Side-chain changes in an antibody against a phage head closure protein

The target was the phage head closure protein from Anaerostipes hadrus: MSRTYDRPISIQRINETTETWEDAYKVHASINKTKADNQYLDAGSIRSKKNLTFEIRYFSDLEDISFNLQAYRIIYQGVPFSIEDYDDYMLQHRSVKILGVSY

The starting antibody Fv, numbered sequentially along each chain, was: VH: QVQLQQSGPELVRPGVSVKISCKGSGHNFIDFPMHWVRQSHVKSLEWIGVIAFYSGYTNYNQRFKGKATMTVDKSSSTAYLELARLTSEDSAIYYCSRMLLRFSPGKSYWGQGTTLTVSS VL: DIMLTQSPLSLPVSLGDQASISCRSSQGLLHSNGNNLLEWYLQKPGQSPKLLIYKASNRASGVPDRFSGSGSGTDFILKISRVEAEDLGVYYCFQQLSKSPTFGGGTKLEIK

Predicted starting complex, target first:
């Protein structure tokens, strides 16, 4: 699989004072659709979710994101994704995989 | 105005499980993570963990792994703390809290606390 | 885990006195961005904790200016310039530098 970082995304951080999401970083990602949909029950119904893996080049500010995943989300093509996981393979600081779950 | 309302006090015997709820109000409440903290006479305040409403992402204090399970219900703006295999050492006041994010100014919000008493 | 050690455990004072409460961390709390990630809370009798100070020295909204925080690295101090009756309770420091935040053991402020 070619590692092409060609999909623009925004990484947003929640602003506690305004209680709104603000762009923190704008980067390009390689997006893998290995988990496109999940099913789970909510109020007795089945809901589909979209799971995407966003692979981005490492940059030093990602360390704060990794310690504070609950404060960040990803916007891709206008769709928000909550962050479920972060993986900097063996802490090599080359690329990072972020698992996003659509709202 | 953010308010956190917790479920009422629990008196239980050792060995059972209990599930404490924390219902939040306010605009955009589920955009913020929920923390759980307990307060006992022996160890005072202990951070249990944090949960994100949308993704279900959790980060637990290692001491509480296997004891505590955090879950959420986005539609009701409610967070839950389940405590398993209770012993008298689990007797404490349990708080939910919207704490400050790192590097951010703001307000912190705390529930009123849920007293758990585990007695034989 | 980062350990926070508070002193004294109990601090009896007279109204109008200055009070100082110490918090010592087992590791430095200064982040590379220049912020010390230490908070102070007050828990009044029968109440939930309430935030007083964040980032070591910034007062939270609504906190009187008689409260001040200082320190850097491993040593932090909360000062109350003129203690009032409403200030009694237990003071806790709290760190958010690590992925697993921790509280100090508490300092009880008692008014004679």
């Amino acid at each position: 699989m070619s590692r092409t970082y060609d999909r623009p995304i925004s990484i947003q951080r929640i602003n506690e004072t305004t209680e709104t999401w603000e762009d923190a970083y704008k980067v390009h990602a390689s997006i893998n659709k290995t988990k496109a949909d999940n099913q789970y029950l909510d109020a007795g119904s089945i809901r589909s979710k979209k799971n995407l893996t966003f692979e981005i080049r490492y940059f030093s500010d990602l360390e704060d994101i990794s310690f504070n995943l609950q404060a960040y989300r990803i916007i891709y093509q206008g769709v928000p994704f909550s962050i479920e996981d972060y993986d900097d393979y063996m802490l090599q600081h080359r690329s990072v995989k972020i698992l996003g779950v659509s709202y | 105005q953010v308010q956190l309302q917790q479920s009422g006090p629990e008196l239980v015997r050792p060995g059972v499980s209990v599930k404490i709820s924390c219902k939040g109000s306010g605009h955009n409440f589920i955009d913020f993570p929920m923390h759980w903290v307990r307060q006992s006479h022996v160890k005072s305040l202990e951070w249990i963990g944090v949960i994100a409403f949308y993704s279900g992402y959790t980060n637990y204090n290692q001491r509480f792994k296997g004891k505590a399970t955090m879950t959420v219900d986005k539609s009701s703006s409610t967070a839950y703390l389940e405590l398993a295999r209770l012993t008298s050492e689990d007797s404490a006041i349990y708080y939910c809290s919207r704490m400050l994010l790192r590097f951010s100014p703001g307000k912190s919000y705390w529930g009123q606390g849920t007293t758990l008493t585990v007695s034989s | 885990d980062i350990m926070l050690t508070q002193s004294p455990l109990s601090l009896p004072v007279s109204l109008g006195d200055q009070a100082s409460i110490s918090c010592r961390s087992s590791q430095g709390l200064l982040h590379s961005n220049g912020n010390n990630l230490l908070e102070w809370y007050l828990q009044k009798p029968g109440q939930s904790p309430k935030l007083l100070i964040y980032k070591a020295s910034n007062r939270a909204s609504g906190v009187p200016d008689r409260f001040s925080g200082s320190g850097s690295g491993t040593d932090f101090i909360l000062k109350i310039s003129r203690v009032e009756a409403e200030d009694l309770g237990v003071y806790y420091c709290f760190q958010q530098l690590s992925k697993s935040p921790t509280f100090g053991g508490g300092t009880k402020l008692e008014i004679k």

Every structure and every effect on binding described here was computed rather than measured.

According to the prediction, VH L101I made the binder far worse at holding the target. This CDR-H3 leucine had rested against target E16 and A71, its backbone hydrogen-bonded to E16. With isoleucine, no reliable complex emerged, perhaps because branching beside the backbone strained the loop. The starting design remained the incumbent.

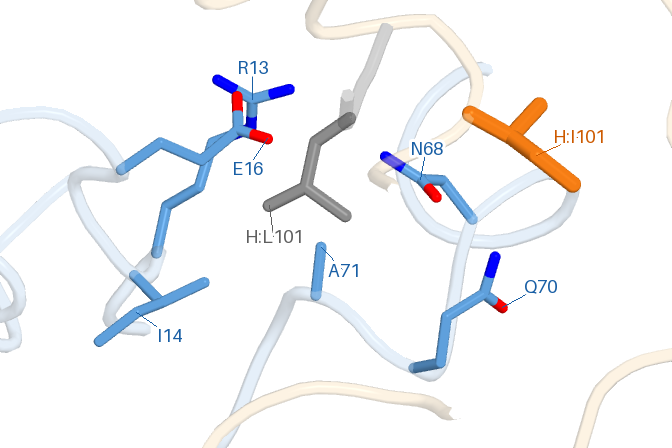
VH L101I is overlaid on the earlier pose near target E16 and A71, with the old side chain gray, the new one orange and target residues blue. Only one of the repeated predictions is pictured each time, with dashes for its possible hydrogen bonds; the discussion ignores those that don't recur across predictions.

At first look, VH N59T seemed to help predicted binding greatly. The CDR-H2 asparagine had made no lasting contact, whereas threonine hydrogen-bonded to target Q70, its hydroxyl apparently well placed for that amide. VH Y57 also gained contact with Q70, and VL H31 bonded to target D64, although VH S104 lost its bond to target E16. This variant became the incumbent.

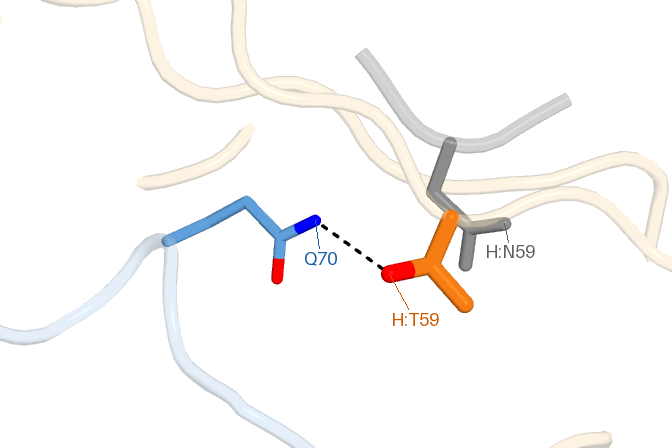
VH N59T is shown with target Q70.

VH Y57R with VH L101N gave a far worse predicted binder, and both were dropped. The tyrosine had lain against target L69, Q70 and E84, and the leucine against E16 and A71. Making both more polar may have cost nonpolar packing, but the complex became too uncertain to interpret and neither substitution could be blamed alone.

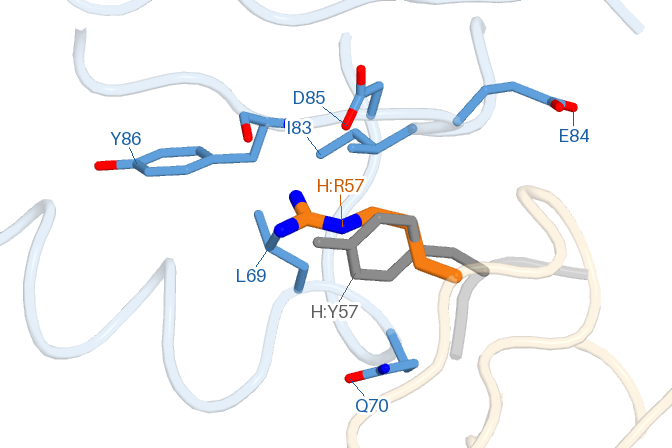
VH Y57R is overlaid on the earlier pose near target L69, Q70 and E84.

In the model, VH T59K left the binder much less able to hold the target. Threonine's hydrogen bond to target Q70 gave way to an unresolved interface. Lysine can donate hydrogen bonds too, but was probably too long for this one. Threonine stayed.

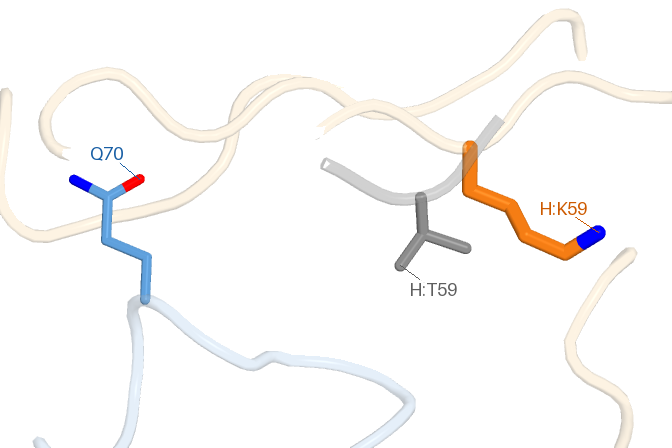
VH T59K is shown with target Q70.

VH S55E appeared to hurt computed binding badly. The CDR-H2 serine had bonded to the backbone of target I83 and touched E84. Glutamate yielded no dependable arrangement, plausibly because it brought a negative charge beside E84, and it was discarded.

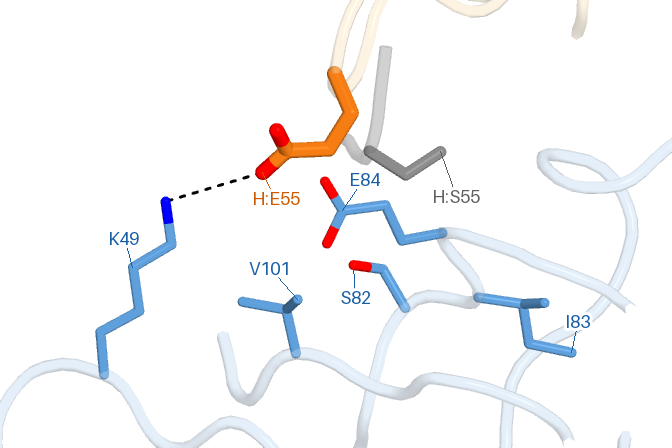
VH S55E is shown near target S82, I83 and E84.

Next came VH S55D with VH L101T: a far weaker binder by prediction. The model could no longer place the antibody with confidence. An acid near target E84 and a side chain branched beside the backbone near E16 both echoed earlier losses, though their shares were inseparable. Neither was kept.

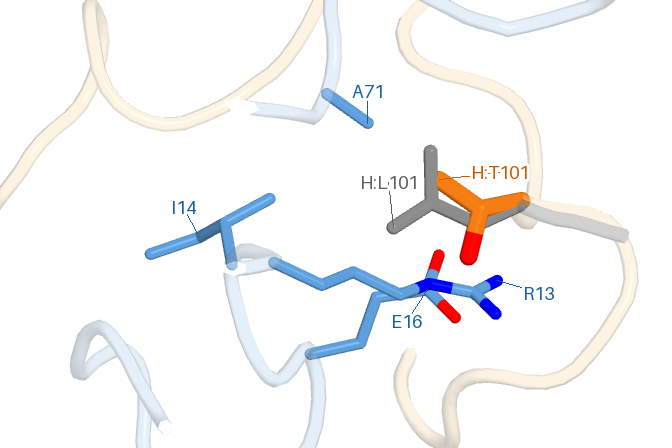
VH L101T is overlaid on the earlier pose near target E16 and A71.

The calculation had VH I51T making the binder worse at holding the target. Both residues only grazed target Q70, so the contacts did not explain the loss. Isoleucine, which may have supported CDR-H2 from within, was retained.

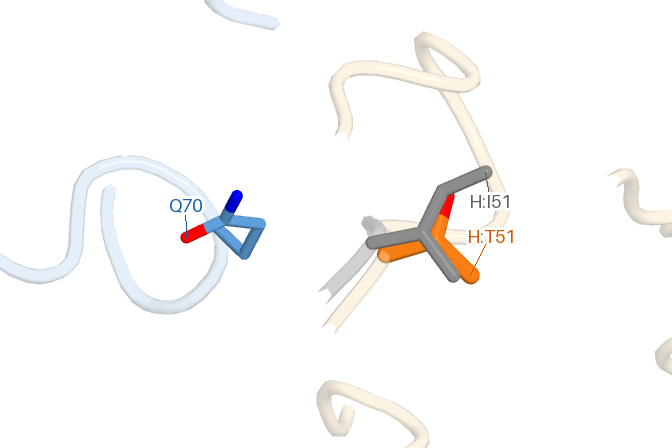
VH I51T is shown with target Q70.

On a quick assessment, VH S104Y seemed very harmful to modelled binding. This CDR-H3 serine had hydrogen-bonded to target R13, and tyrosine left the docking uncertain. Its hydroxyl sits beyond a bulky ring that may not have fitted. The incumbent stood.

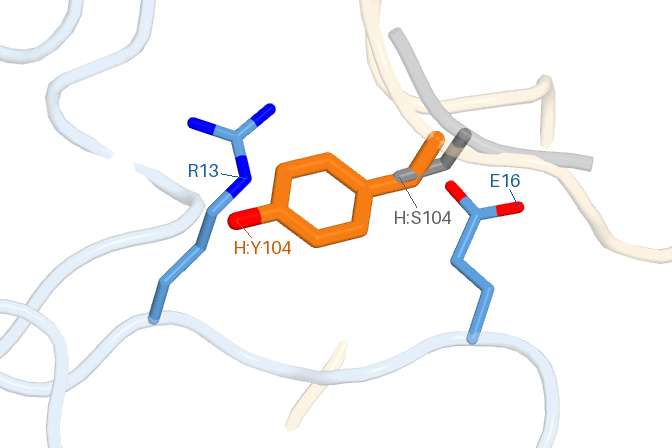
VH S104Y is shown near target R13 and E16.

VH Y57L produced a better predicted binder. Tyrosine had spread across target L69, Q70 and E84, while leucine packed against L69 alone. A compact nonpolar partner for that target leucine apparently mattered more than breadth of contact. Elsewhere, VH K107 came to rest on target E16, and VH P33 left A71. This variant took over as incumbent.

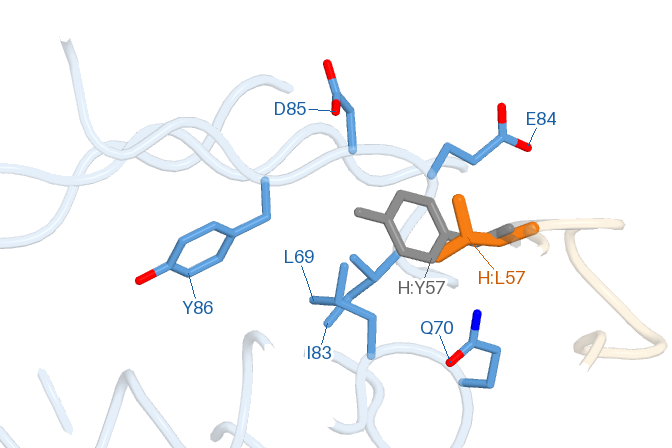
VH Y57L is shown near target L69, Q70 and E84.

According to the prediction, VH F103H greatly weakened the binder's hold. The CDR-H3 phenylalanine had lain against target R13 and D64, but histidine gave no trustworthy complex. Even between charged residues, the larger nonpolar ring seemed preferable, and it stayed.

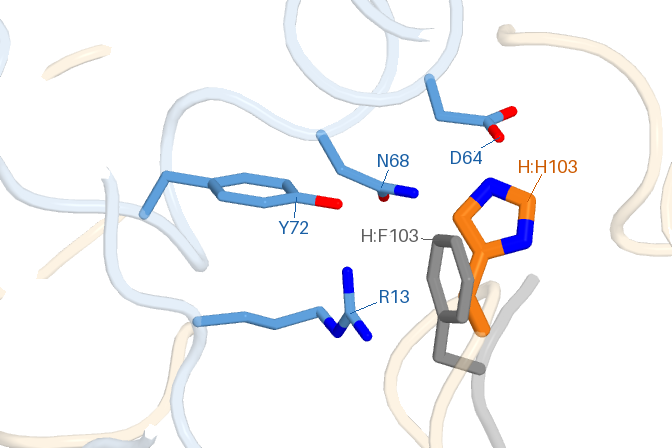
VH F103H is overlaid on the earlier pose near target R13 and D64.

VH T58S seemed to hurt computed binding and was set aside. Either residue merely brushed target Q70, so the effect was probably indirect. VH V50 lost contact with target Q70, VH L100 with I14, and VH R98 its salt bridge to E16. New contacts from VH P33 and VH L101 apparently did not compensate.

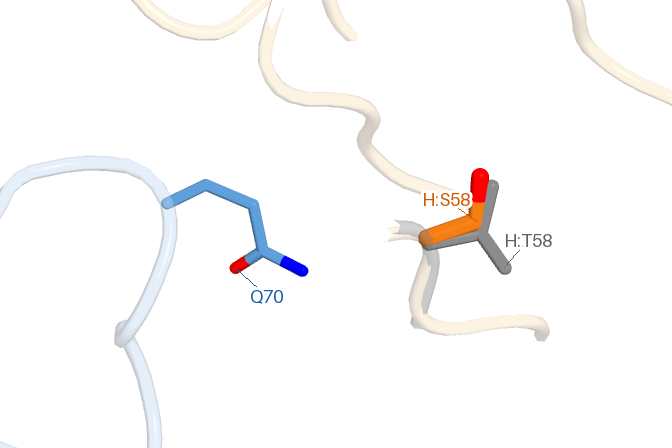
VH T58S is shown with target Q70.

Then VH F32Y: a far worse binder in the model. This CDR-H1 ring had nestled against target I14, E16 and E19. One added hydroxyl left no convincing placement, suggesting little room for a polar tip there. Phenylalanine was kept.

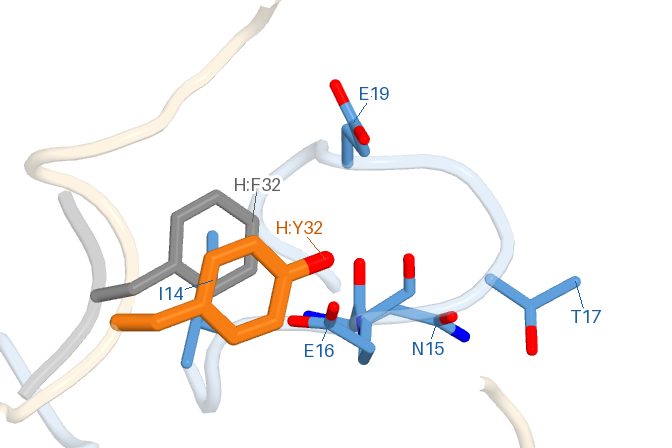
VH F32Y is overlaid on the earlier pose near target I14, E16 and E19.

Together, VH Y54V and VH P105G were predicted to make the binder better at holding the target. Valine preserved tyrosine's contact with target Y103. Proline had only leaned on target E16, whereas glycine, which has the backbone NH that proline lacks, hydrogen-bonded to it. The backbones of VH L100 and VH G106 also bonded to E16, though VH R98 lost its salt bridge there, and VH L101 gained packing on target F67. Neither substitution was tested alone, and both entered the incumbent.

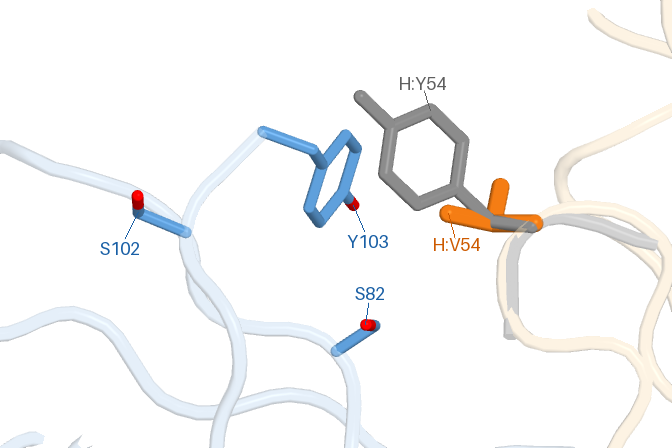
VH Y54V is shown near target S82 and Y103.

VH N28D with VH S55D looked severely damaging to predicted binding. The CDR-H1 asparagine had bonded to the backbone of target E19, while the serine by now only skimmed target S82, I83 and E84. No well-defined complex remained. Each new acid may have been repelled by a nearby target glutamate, and both were dropped.

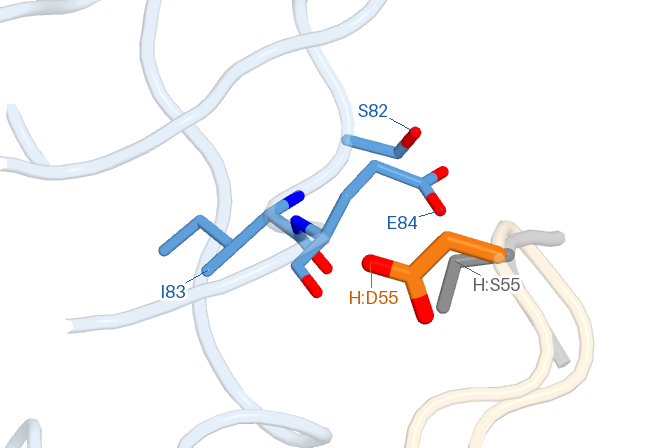
VH S55D is overlaid on the earlier pose near target S82, I83 and E84.

VH G105Y with VL S98A brought essentially no change in modelled binding. Tyrosine kept the backbone bond to target E16, suggesting that glycine itself was not required. In CDR-L3, alanine made as little contact with target F67 as serine had, while VH L101 lost its packing there. The incumbent remained.

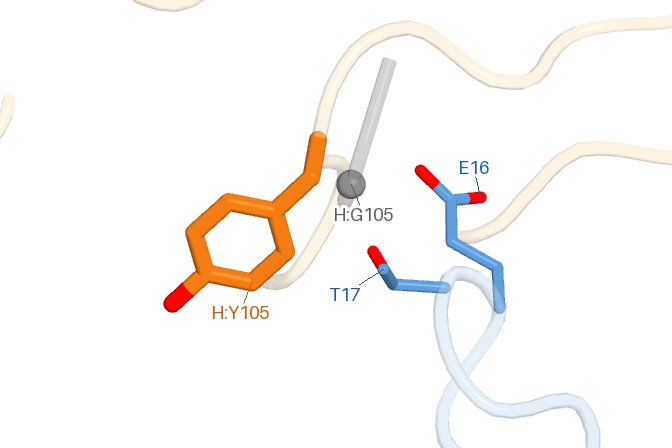
VH G105Y is shown near target E16 and T17.

By the prediction, VH L101F with VH G105V left the binder no better or worse at holding the target. Phenylalanine, like leucine, packed on target F67 and bonded through its backbone to N68. Valine kept the backbone bond to target E16. Three neighboring backbone bonds to E16 disappeared, perhaps offset by new contacts with target E19, E63 and A71. The pair was not adopted.

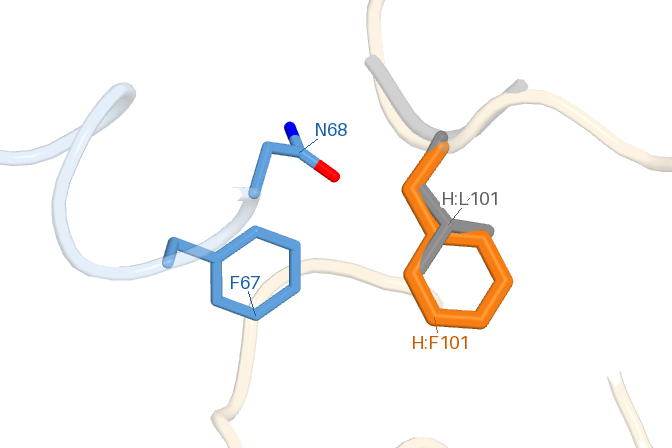
VH L101F is shown with target F67 and N68.

The best design overall carried VH Y54V, Y57L, N59T and P105G, and was predicted to bind far better than the start: VH: QVQLQQSGPELVRPGVSVKISCKGSGHNFIDFPMHWVRQSHVKSLEWIGVIAFVSGLTTYNQRFKGKATMTVDKSSSTAYLELARLTSEDSAIYYCSRMLLRFSGGKSYWGQGTTLTVSS VL: DIMLTQSPLSLPVSLGDQASISCRSSQGLLHSNGNNLLEWYLQKPGQSPKLLIYKASNRASGVPDRFSGSGSGTDFILKISRVEAEDLGVYYCFQQLSKSPTFGGGTKLEIK

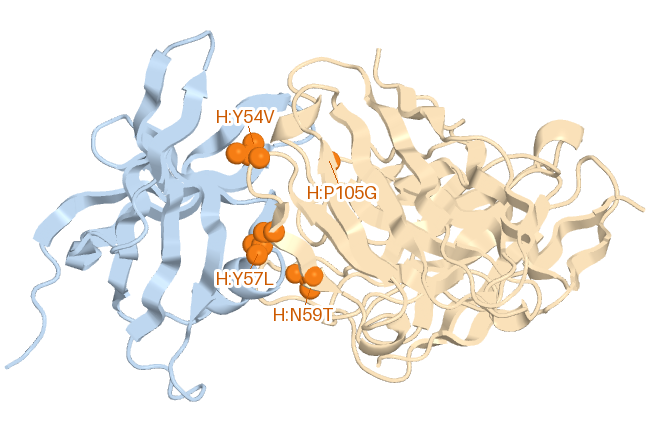
The final complex shows the target in pale blue, the binder in pale orange and the substituted side chains as orange spheres.

Taken together, the predictions favored an interface organized around target Q70 and E16. Around Q70, they favored threonine at VH 59 for a hydrogen bond and leucine at VH 57 against target L69, with VH I51 and T58 left intact. Target E16 was held by the CDR-H3 backbone, where glycine, tyrosine and valine at VH 105 all supplied a bond that proline could not.

The models also preferred phenylalanine at VH 32 against target I14, E16 and E19, and at VH 103 against target R13 and D64. Leucine at VH 101 suited target F67, with phenylalanine tolerated in a paired change. Salt bridges ran from VH R98 to target E19 and from VH R102 to target E63 and D64, though neither arginine was varied.

The predictions argued against acids at VH 55 near target E84, lysine at VH 59, a bulky ring at VH 104, more polar rings at VH 32 or 103, and branching next to the backbone at VH 101.